# Antibody Fv designs against the Rap1a immunity protein domain-containing protein of Bosea sp. BK604

Target sequence: MRRWLALAGFVAVMVTATSARAEMAAKLWLERYDAAGDGKPVYEIQIRSIENGISWVQASLKTEKTICPPGNLVLQDKQIVSILREASRRNPDIADAPLGAALFYSLRGVFPCDKR

Starting Fv, numbered sequentially along each chain: VH: EVQLQESGPSLVKPSQTLSLTCSVTGDSIELSYRSWIRKFPGNKLEYMGYISGWGKTYYHPSLKSRISITRDTSKNQHYLQLSSVTTEDTATYYCANLLNGYWGEGTLVTVSA VL: DIVLTQSPATLSVTPGDSVSLSCRASQSVEDLLHWYQQKSHESPRLLIKYATERMSGIPSRFSGSGSGTDFTLSINSVETEDFGMYFCQQSKSYPWTFGGGTKLEIK

Here is the predicted structure of the unmutated complex.
Amino acid sequence: MRRWLALAGFVAVMVTATSARAEMAAKLWLERYDAAGDGKPVYEIQIRSIENGISWVQASLKTEKTICPPGNLVLQDKQIVSILREASRRNPDIADAPLGAALFYSLRGVFPCDKR
Amino acid sequence: EVQLQESGPSLVKPSQTLSLTCSVTGDSIELSYRSWIRKFPGNKLEYMGYISGWGKTYYHPSLKSRISITRDTSKNQHYLQLSSVTTEDTATYYCANLLNGYWGEGTLVTVSA
Amino acid sequence: DIVLTQSPATLSVTPGDSVSLSCRASQSVEDLLHWYQQKSHESPRLLIKYATERMSGIPSRFSGSGSGTDFTLSINSVETEDFGMYFCQQSKSYPWTFGGGTKLEIK
């Protein structure tokens, strides 16, 4: 009986919980952000955390980094969202990409490195 | 430097399948649009479709029943197949990354008996 | 499909003249309008992206303006190397489309 209840519970959880991808596409994320009202700060924290992770990895790459912002630039949360939104508007491949990849390529587009 | 090069037959008979390869050097195809464009006699350009950096495809509605765009990321190549060709498919075919302005040199494909 | 209408179809000028080429979209494409030059037996060359952004290596005599439905490519003091075909292309809506072109030729 307990083994049958566990299997039924497992199936119900999979059916009702909807197995989500690790990241949603940038276009969908932006739509949910725009609809979030007072919930926008949750989205803003999420995208700032992704930007922080990207920035630390880029700093570790030294001459192999591909994102080169001005030295002391600190982006505000809404600026990060604006960068993602504008890149997604201009490039449908970015709009369709998972959020982390979309933000990476959005930042690379705005802050390209010198080709020296 | 980024270079794109089309390769494939220059002459194809009606009803056959046109197959072209785009070889890309100096850039990865893994996160960018890779497009096929053709130029008809008379300077008319037609966007045929793309394969995205994530493998998603888009095809021009007039071609959708007979076009396929694929890629092989291990070879850094993408491919065009156009089936059931007619003489109206005679054109210069280009592969491109339109958003960055990189174009291949183009290859003239003539469809005739 | 978004139709791009280029005018004039042919523009005959003397080197040193300044010219404007027009591209009109059948509906708004925002700033997602791009300008190409194509000379005989060459691949198209991207001059201006996003209506106004001149590509690296393109001479400053080329400039783009406009948004929405009306766009202009301007060439200040045309040089002999500038003669050829000019196309606009939109990336707002699939299928992406090209204009019919403007031929810039020597008078």

All structures and binding effects described here were computed, not measured.

## VH Ser32→Asn

VH Ser32, in CDR-H1, only grazed target Asp93. In summary, the mutation was a predicted improvement, and it was kept. The pose shifted, and the backbone of Asn32 hydrogen-bonded to Asp93. The repositioning may have mattered more than the new side chain, although it also brought VH Lys56 near the like-charged target Lys27.

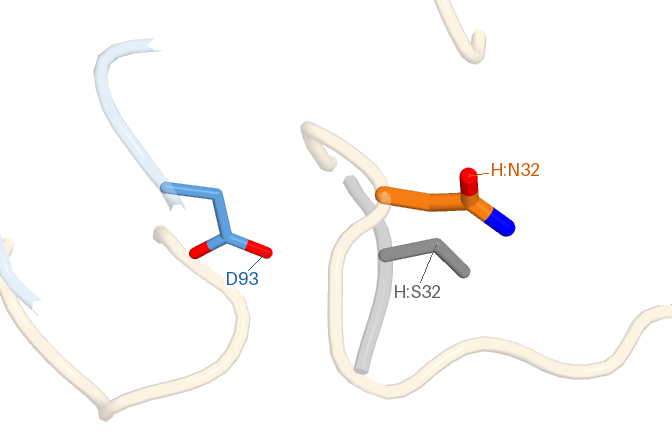
VH Ser32→Asn beside target Asp93, with the old side chain gray, the new one orange and target residues blue. Here and below, any dashes link polar atoms that lie close in one sampled model; the text counts only contacts that most of the models share.

## VH Leu31→Gly and Ser52→Ile

VH Leu31 packed against target Asp93, Ile94 and Tyr105, while VH Ser52 in CDR-H2 brushed Asp93. As a result of these mutations, predicted affinity was lost, and both were dropped. Gly31 hardly reached Tyr105, and Ile52 found no stable partner. Removing leucine's packing surface was a plausible cause, though the mutations were not separated.

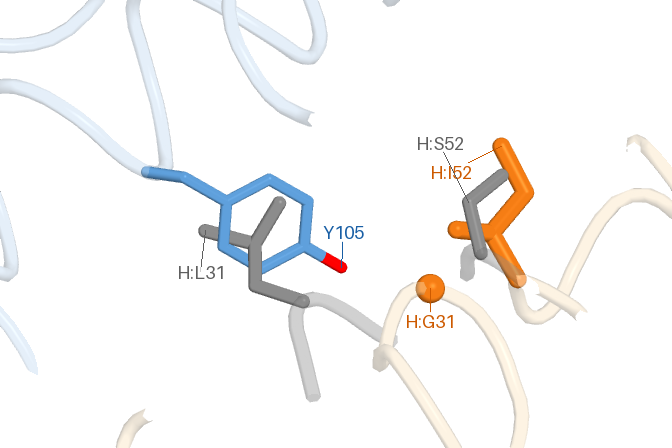
VH Leu31→Gly and Ser52→Ile with target Tyr105, the old binder overlaid on the new pose.

## VH Gly53→Ser and VL Lys92→His

VH Gly53 hydrogen-bonded to target Asp93 through its backbone, and VL Lys92 in CDR-L3 had no lasting contact. Judged against the best design so far, this variant's modelled hold was firmer, and both mutations were carried forward. Ser53 kept the backbone bond and added another to Asp93, while His92 stayed clear of the target. VH Tyr33 gained a backbone bond to Asp93, and VH Tyr50 packed against target Pro92. A small hydroxyl suits a carboxylate, making serine the likelier contributor, but it was not tested alone.

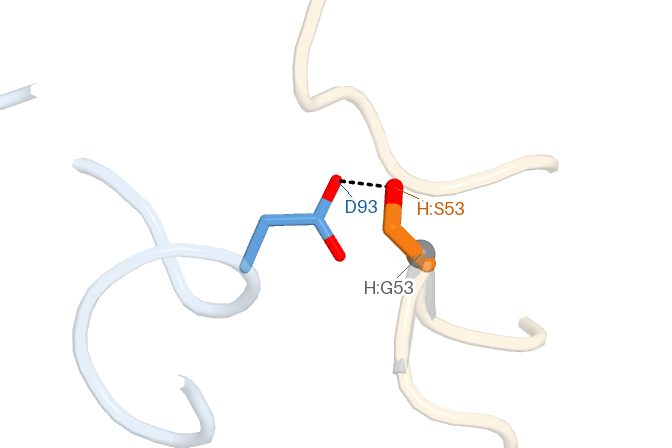
VH Gly53→Ser beside target Asp93.

## VH Ser52→Asp

VH Ser52 lay at the fringe of target Asp93 and Asp96. Introducing aspartate gave looser predicted binding, so serine stayed. The new carboxylate sat close to both acids and was probably repelled. VH Tyr33 traded its backbone bond for one to the backbone of Asp93, and VH Tyr50 and Trp54 lost their packing against Pro92 and Asp93, respectively.

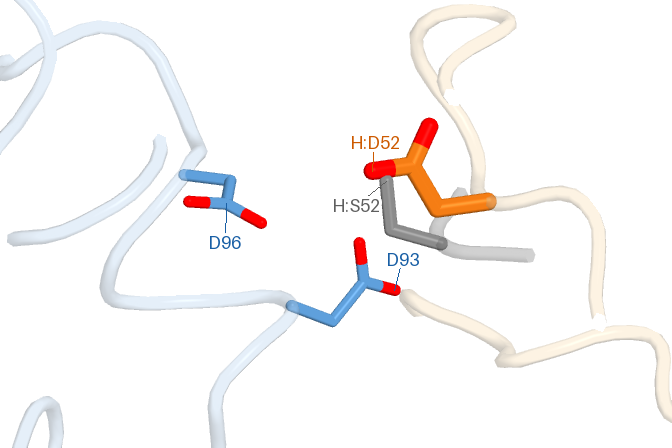
VH Ser52→Asp with target Asp93 and Asp96.

## VH Leu31→Phe, VH Ser53→Thr and VL Asp31→Leu

VH Leu31 rested on target Asp93, Ile94 and Tyr105, and VH Ser53 hydrogen-bonded to Asp93. VL Asp31, in CDR-L1, formed salt bridges with target Arg89 and Arg90 near the like-charged Glu86. The predicted outcome for binding was a steep decline, and the design was discarded. It could not be placed reliably on the target, so its contacts were unknown. Leucine cannot form salt bridges, and the bulkier VH residues may also have fitted poorly.

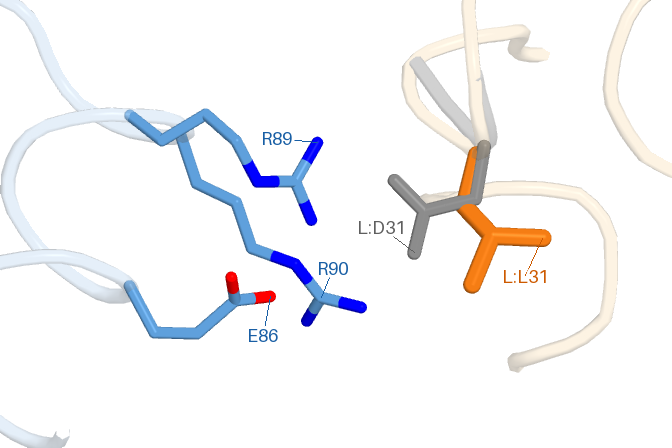
VL Asp31→Leu with target Glu86, Arg89 and Arg90, the variant overlaid on the earlier design's pose.

## VH Leu31→Asn and Ser52→Phe

VH Leu31 covered target Asp93, Ile94 and Tyr105, while VH Ser52 skimmed Asp93 and Asp96. The pair amounted to a large predicted setback and was dropped. Asn31 only brushed target Arg108. Phe52 packed against Pro92 and Asp93, but VH Asn32 lost its bond to Asp93, VH Tyr50 left Pro92, and VH Trp54 left Pro98. The ring may have displaced its neighbors, compounding the loss of leucine's packing.

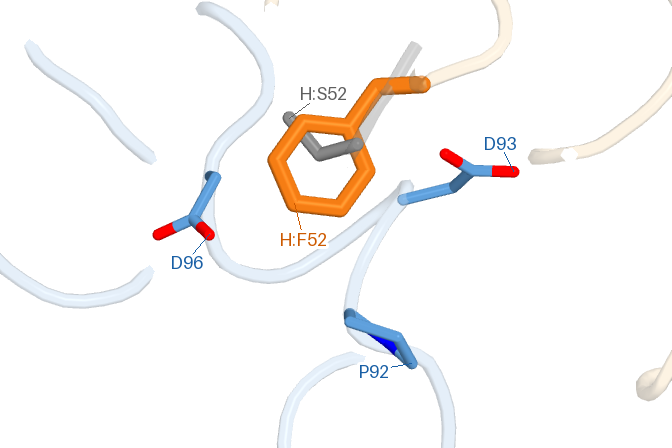
VH Ser52→Phe with target Pro92, Asp93 and Asp96.

## VH Tyr33→His, VH Trp54→Lys and VL Tyr50→Trp

VH Tyr33 packed against target Pro92 and Asp93, bonding to the latter through its backbone. VH Trp54 bonded to the Asp93 backbone and spread across Asp93, Asp96, Ala97, Pro98 and Ala101. VL Tyr50, in CDR-L2, lay against target Arg90 and bonded to its backbone. With these mutations, much predicted affinity was lost, and none was retained. No dependable pose emerged. Replacing three fitted aromatics probably disrupted too much surface, though no single one could be blamed.

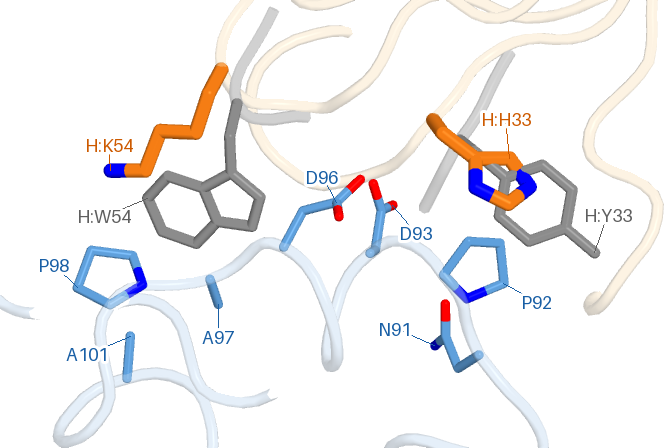
VH Trp54→Lys and Tyr33→His with target Asn91 to Asp93, Asp96 to Pro98 and Ala101, the variant overlaid on the earlier design's pose.

## VH Ser28→Thr, VH Leu99→Asn and VL Tyr94→Phe

VH Ser28 had no steady partner, VH Leu99 in CDR-H3 packed against target Asn91, and VL Tyr94 grazed target Pro92. Against the best design so far, the computed hold was firmer, and all three mutations were adopted. Asn99 only skimmed Asn91, and neither Thr28 nor Phe94 made a stable contact. VH Tyr58 gained a hydrogen bond to target Asp96, while VH Tyr50, Trp54 and Lys56 lost packing against Pro92, Asp93 and Asp96, respectively. The mutated residues' own contacts did not explain the gain.

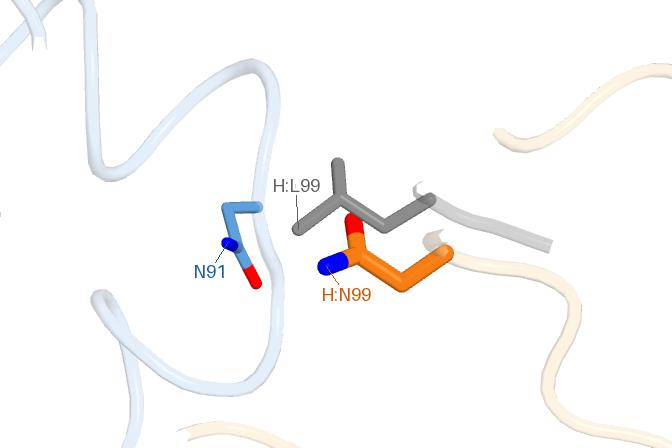
VH Leu99→Asn beside target Asn91.

## VH Ser52→Gly and VL Leu32→Pro

VH Ser52 lightly touched target Asp93 and Asp96, and VL Leu32 packed against Arg89 and Arg90. Introducing both mutations loosened predicted binding, and they were set aside. Gly52 grazed Asp93, and VL Pro32 scarcely reached Arg89. VH Tyr33 exchanged its backbone bond to Asp93 for a bond to Asn91, VH Trp54 regained Asp93, and VH Lys56 formed a salt bridge with Asp96. These gains may not have made up for uncovering the arginines.

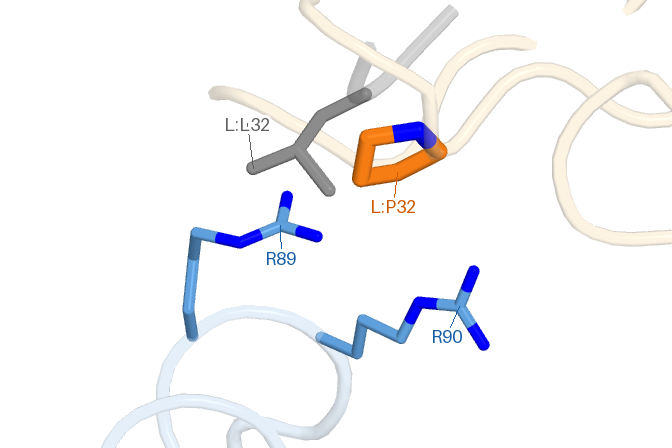
VL Leu32→Pro with target Arg89 and Arg90.

## VL Asp31→Ser

VL Asp31 paired with target Arg89 and Arg90, close to Glu86. The change to serine brought a sharp decline in predicted binding, so aspartate remained. Ser31 kept only a glancing contact with Arg89. This single mutation suggested that the salt bridges far outweighed any repulsion from Glu86, consistent with the earlier design carrying leucine here.

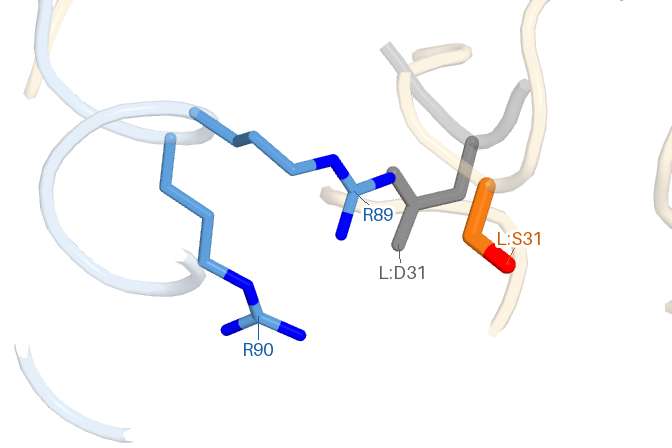
VL Asp31→Ser with target Arg89 and Arg90.

## VH Ser53→Lys

VH Ser53 hydrogen-bonded to target Asp93 through both backbone and side chain. Overall, lysine was a predicted setback and was not kept. It preserved the backbone bond, but its side chain bonded to target Tyr105 instead. Despite its complementary charge, lysine was probably too long to replace serine's close contact.

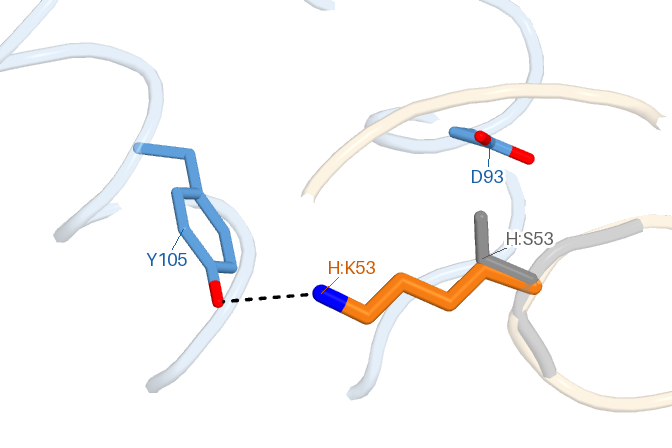
VH Ser53→Lys with target Asp93 and Tyr105.

## VH Leu31→Ile

VH Leu31 packed against target Asp93, Ile94 and Tyr105. With isoleucine, predicted affinity was neither clearly gained nor lost, and leucine stayed. Ile31 gave up Asp93 but still covered Ile94 and Tyr105, suggesting that this hydrophobic packing was the position's main contribution.

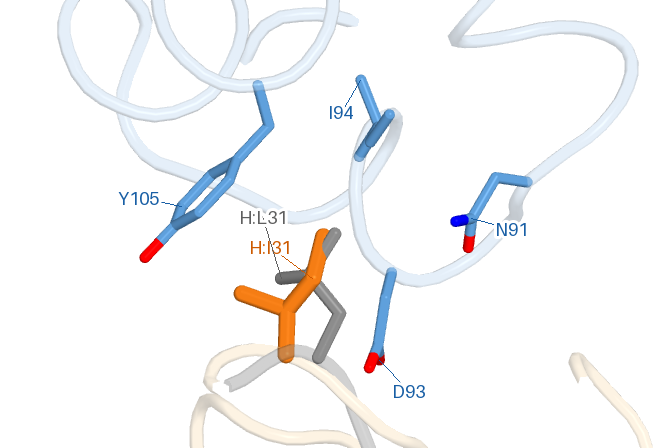
VH Leu31→Ile with target Asn91, Asp93, Ile94 and Tyr105.

## VH Asn32→Gly and VL Leu32→His

VH Asn32 bonded through its backbone to target Asp93, and VL Leu32 lay against Arg89 and Arg90. Compared with the best design so far, the modelled hold was far looser, and the pair was dropped. Gly32 kept the backbone bond. VL His32 packed against Arg89 and bonded to its backbone but left Arg90. VH Tyr33 lost its backbone bond to Asp93, and VL Asp31 no longer sat near Glu86. Lost Arg90 packing, also seen with proline, or a more flexible CDR-H1 could have been responsible.

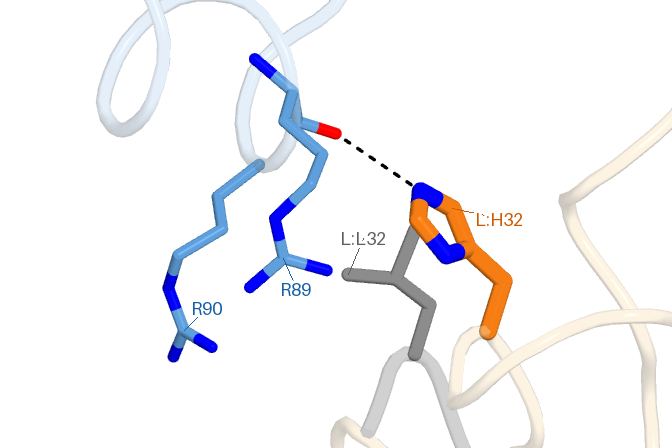
VL Leu32→His with target Arg89 and Arg90.

## VH Glu30→Pro, Tyr58→Lys and Asn99→Arg

VH Glu30 formed a salt bridge with target Arg108 and both packed against and hydrogen-bonded to Tyr105. VH Tyr58 did the same two things at Asp96, while VH Asn99 grazed Asn91. Introducing these mutations gave looser predicted binding, and none was carried forward. Pro30 kept only the Tyr105 packing, Lys58 had no stable contact, and Arg99 still just brushed Asn91. The lost polar contacts probably outweighed the packing that VH Lys56 regained on Asp96.

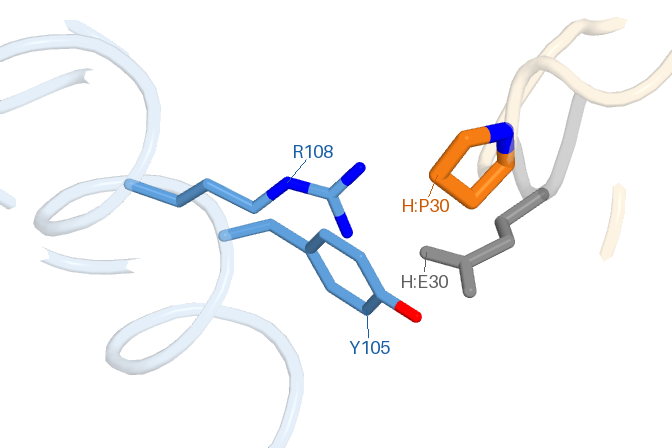
VH Glu30→Pro with target Tyr105 and Arg108.

## VH Asn99→Gln

VH Asn99 made only slight contact with target Asn91. The predicted outcome of changing it to glutamine was essentially no change, and asparagine stayed. The longer amide packed against Asn91, a contact that apparently added little.

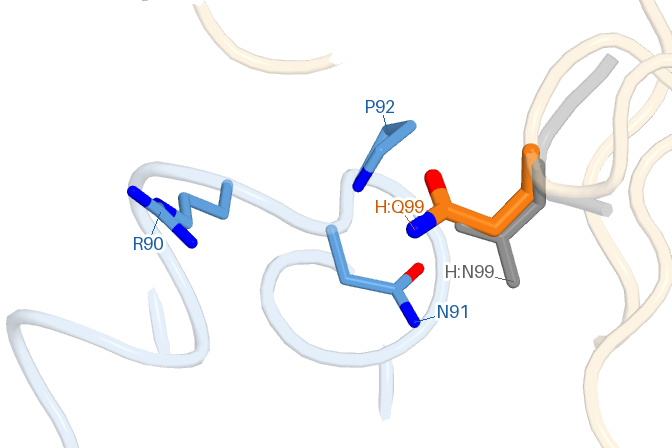
VH Asn99→Gln with target Arg90, Asn91 and Pro92.

## VL Tyr50→Lys

VL Tyr50 packed against target Arg90 and bonded to its backbone. In sum, lysine was a major predicted setback and was dropped. It kept both contacts but put a positive charge beside the arginine, so repulsion and loss of the ring were likely causes. VH Tyr33 again swapped its backbone bond to Asp93 for a bond to Asn91, and VH Trp54 regained packing against Asp93.

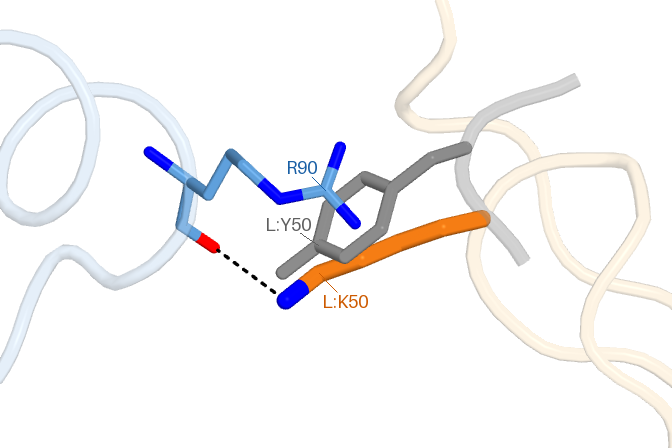
VL Tyr50→Lys beside target Arg90.

## The best design and what the predictions favored

The best design carried VH Ser28→Thr, Ser32→Asn, Gly53→Ser and Leu99→Asn, plus VL Lys92→His and Tyr94→Phe. It was predicted to bind far better than the starting Fv, with moderate confidence in the interface.

Final sequence: VH: EVQLQESGPSLVKPSQTLSLTCSVTGDTIELNYRSWIRKFPGNKLEYMGYISSWGKTYYHPSLKSRISITRDTSKNQHYLQLSSVTTEDTATYYCANLNNGYWGEGTLVTVSA VL: DIVLTQSPATLSVTPGDSVSLSCRASQSVEDLLHWYQQKSHESPRLLIKYATERMSGIPSRFSGSGSGTDFTLSINSVETEDFGMYFCQQSHSFPWTFGGGTKLEIK

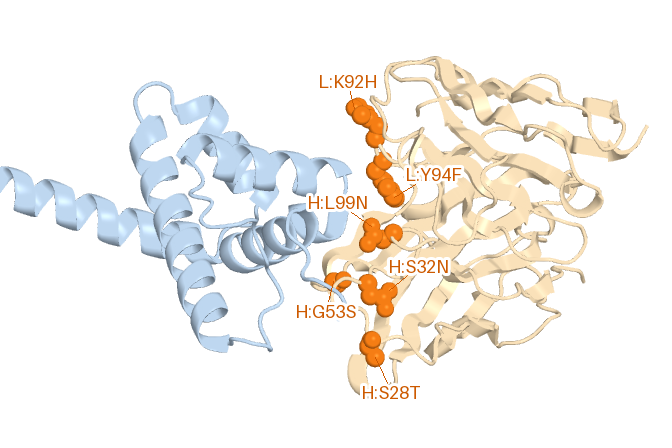
The final complex, with the target pale blue, the binder pale orange and side chains that differ from the start as orange spheres.

The predictions favored acids and close packing around target Arg89 and Arg90. VL Asp31 had the clearest support, alongside salt bridges from VL Glu30 and Glu53 and packing from VL Leu32 and Tyr50. Target Asp93 was best served by backbone bonds from VH Asn32, Tyr33 and Ser53, with a short hydroxyl side chain at VH 53.

The preferred design also placed VH Trp54 over target Asp96 to Pro98 and Ala101, VH Tyr33 and VL Trp96 on Pro92, VH Tyr58 at Asp96, and VH Glu30 at Tyr105 and Arg108, though these were never tested singly. Leucine or isoleucine suited VH 31, against target Ile94 and Tyr105, and either amide served at VH 99.

The predictions argued against removing the VL 31 acid, placing a positive charge at VL 50, adding an acid at VH 52, or putting a long side chain at VH 53. Every design that replaced VH Ser52 or VL Leu32 also fared worse, although mostly in combination with other mutations.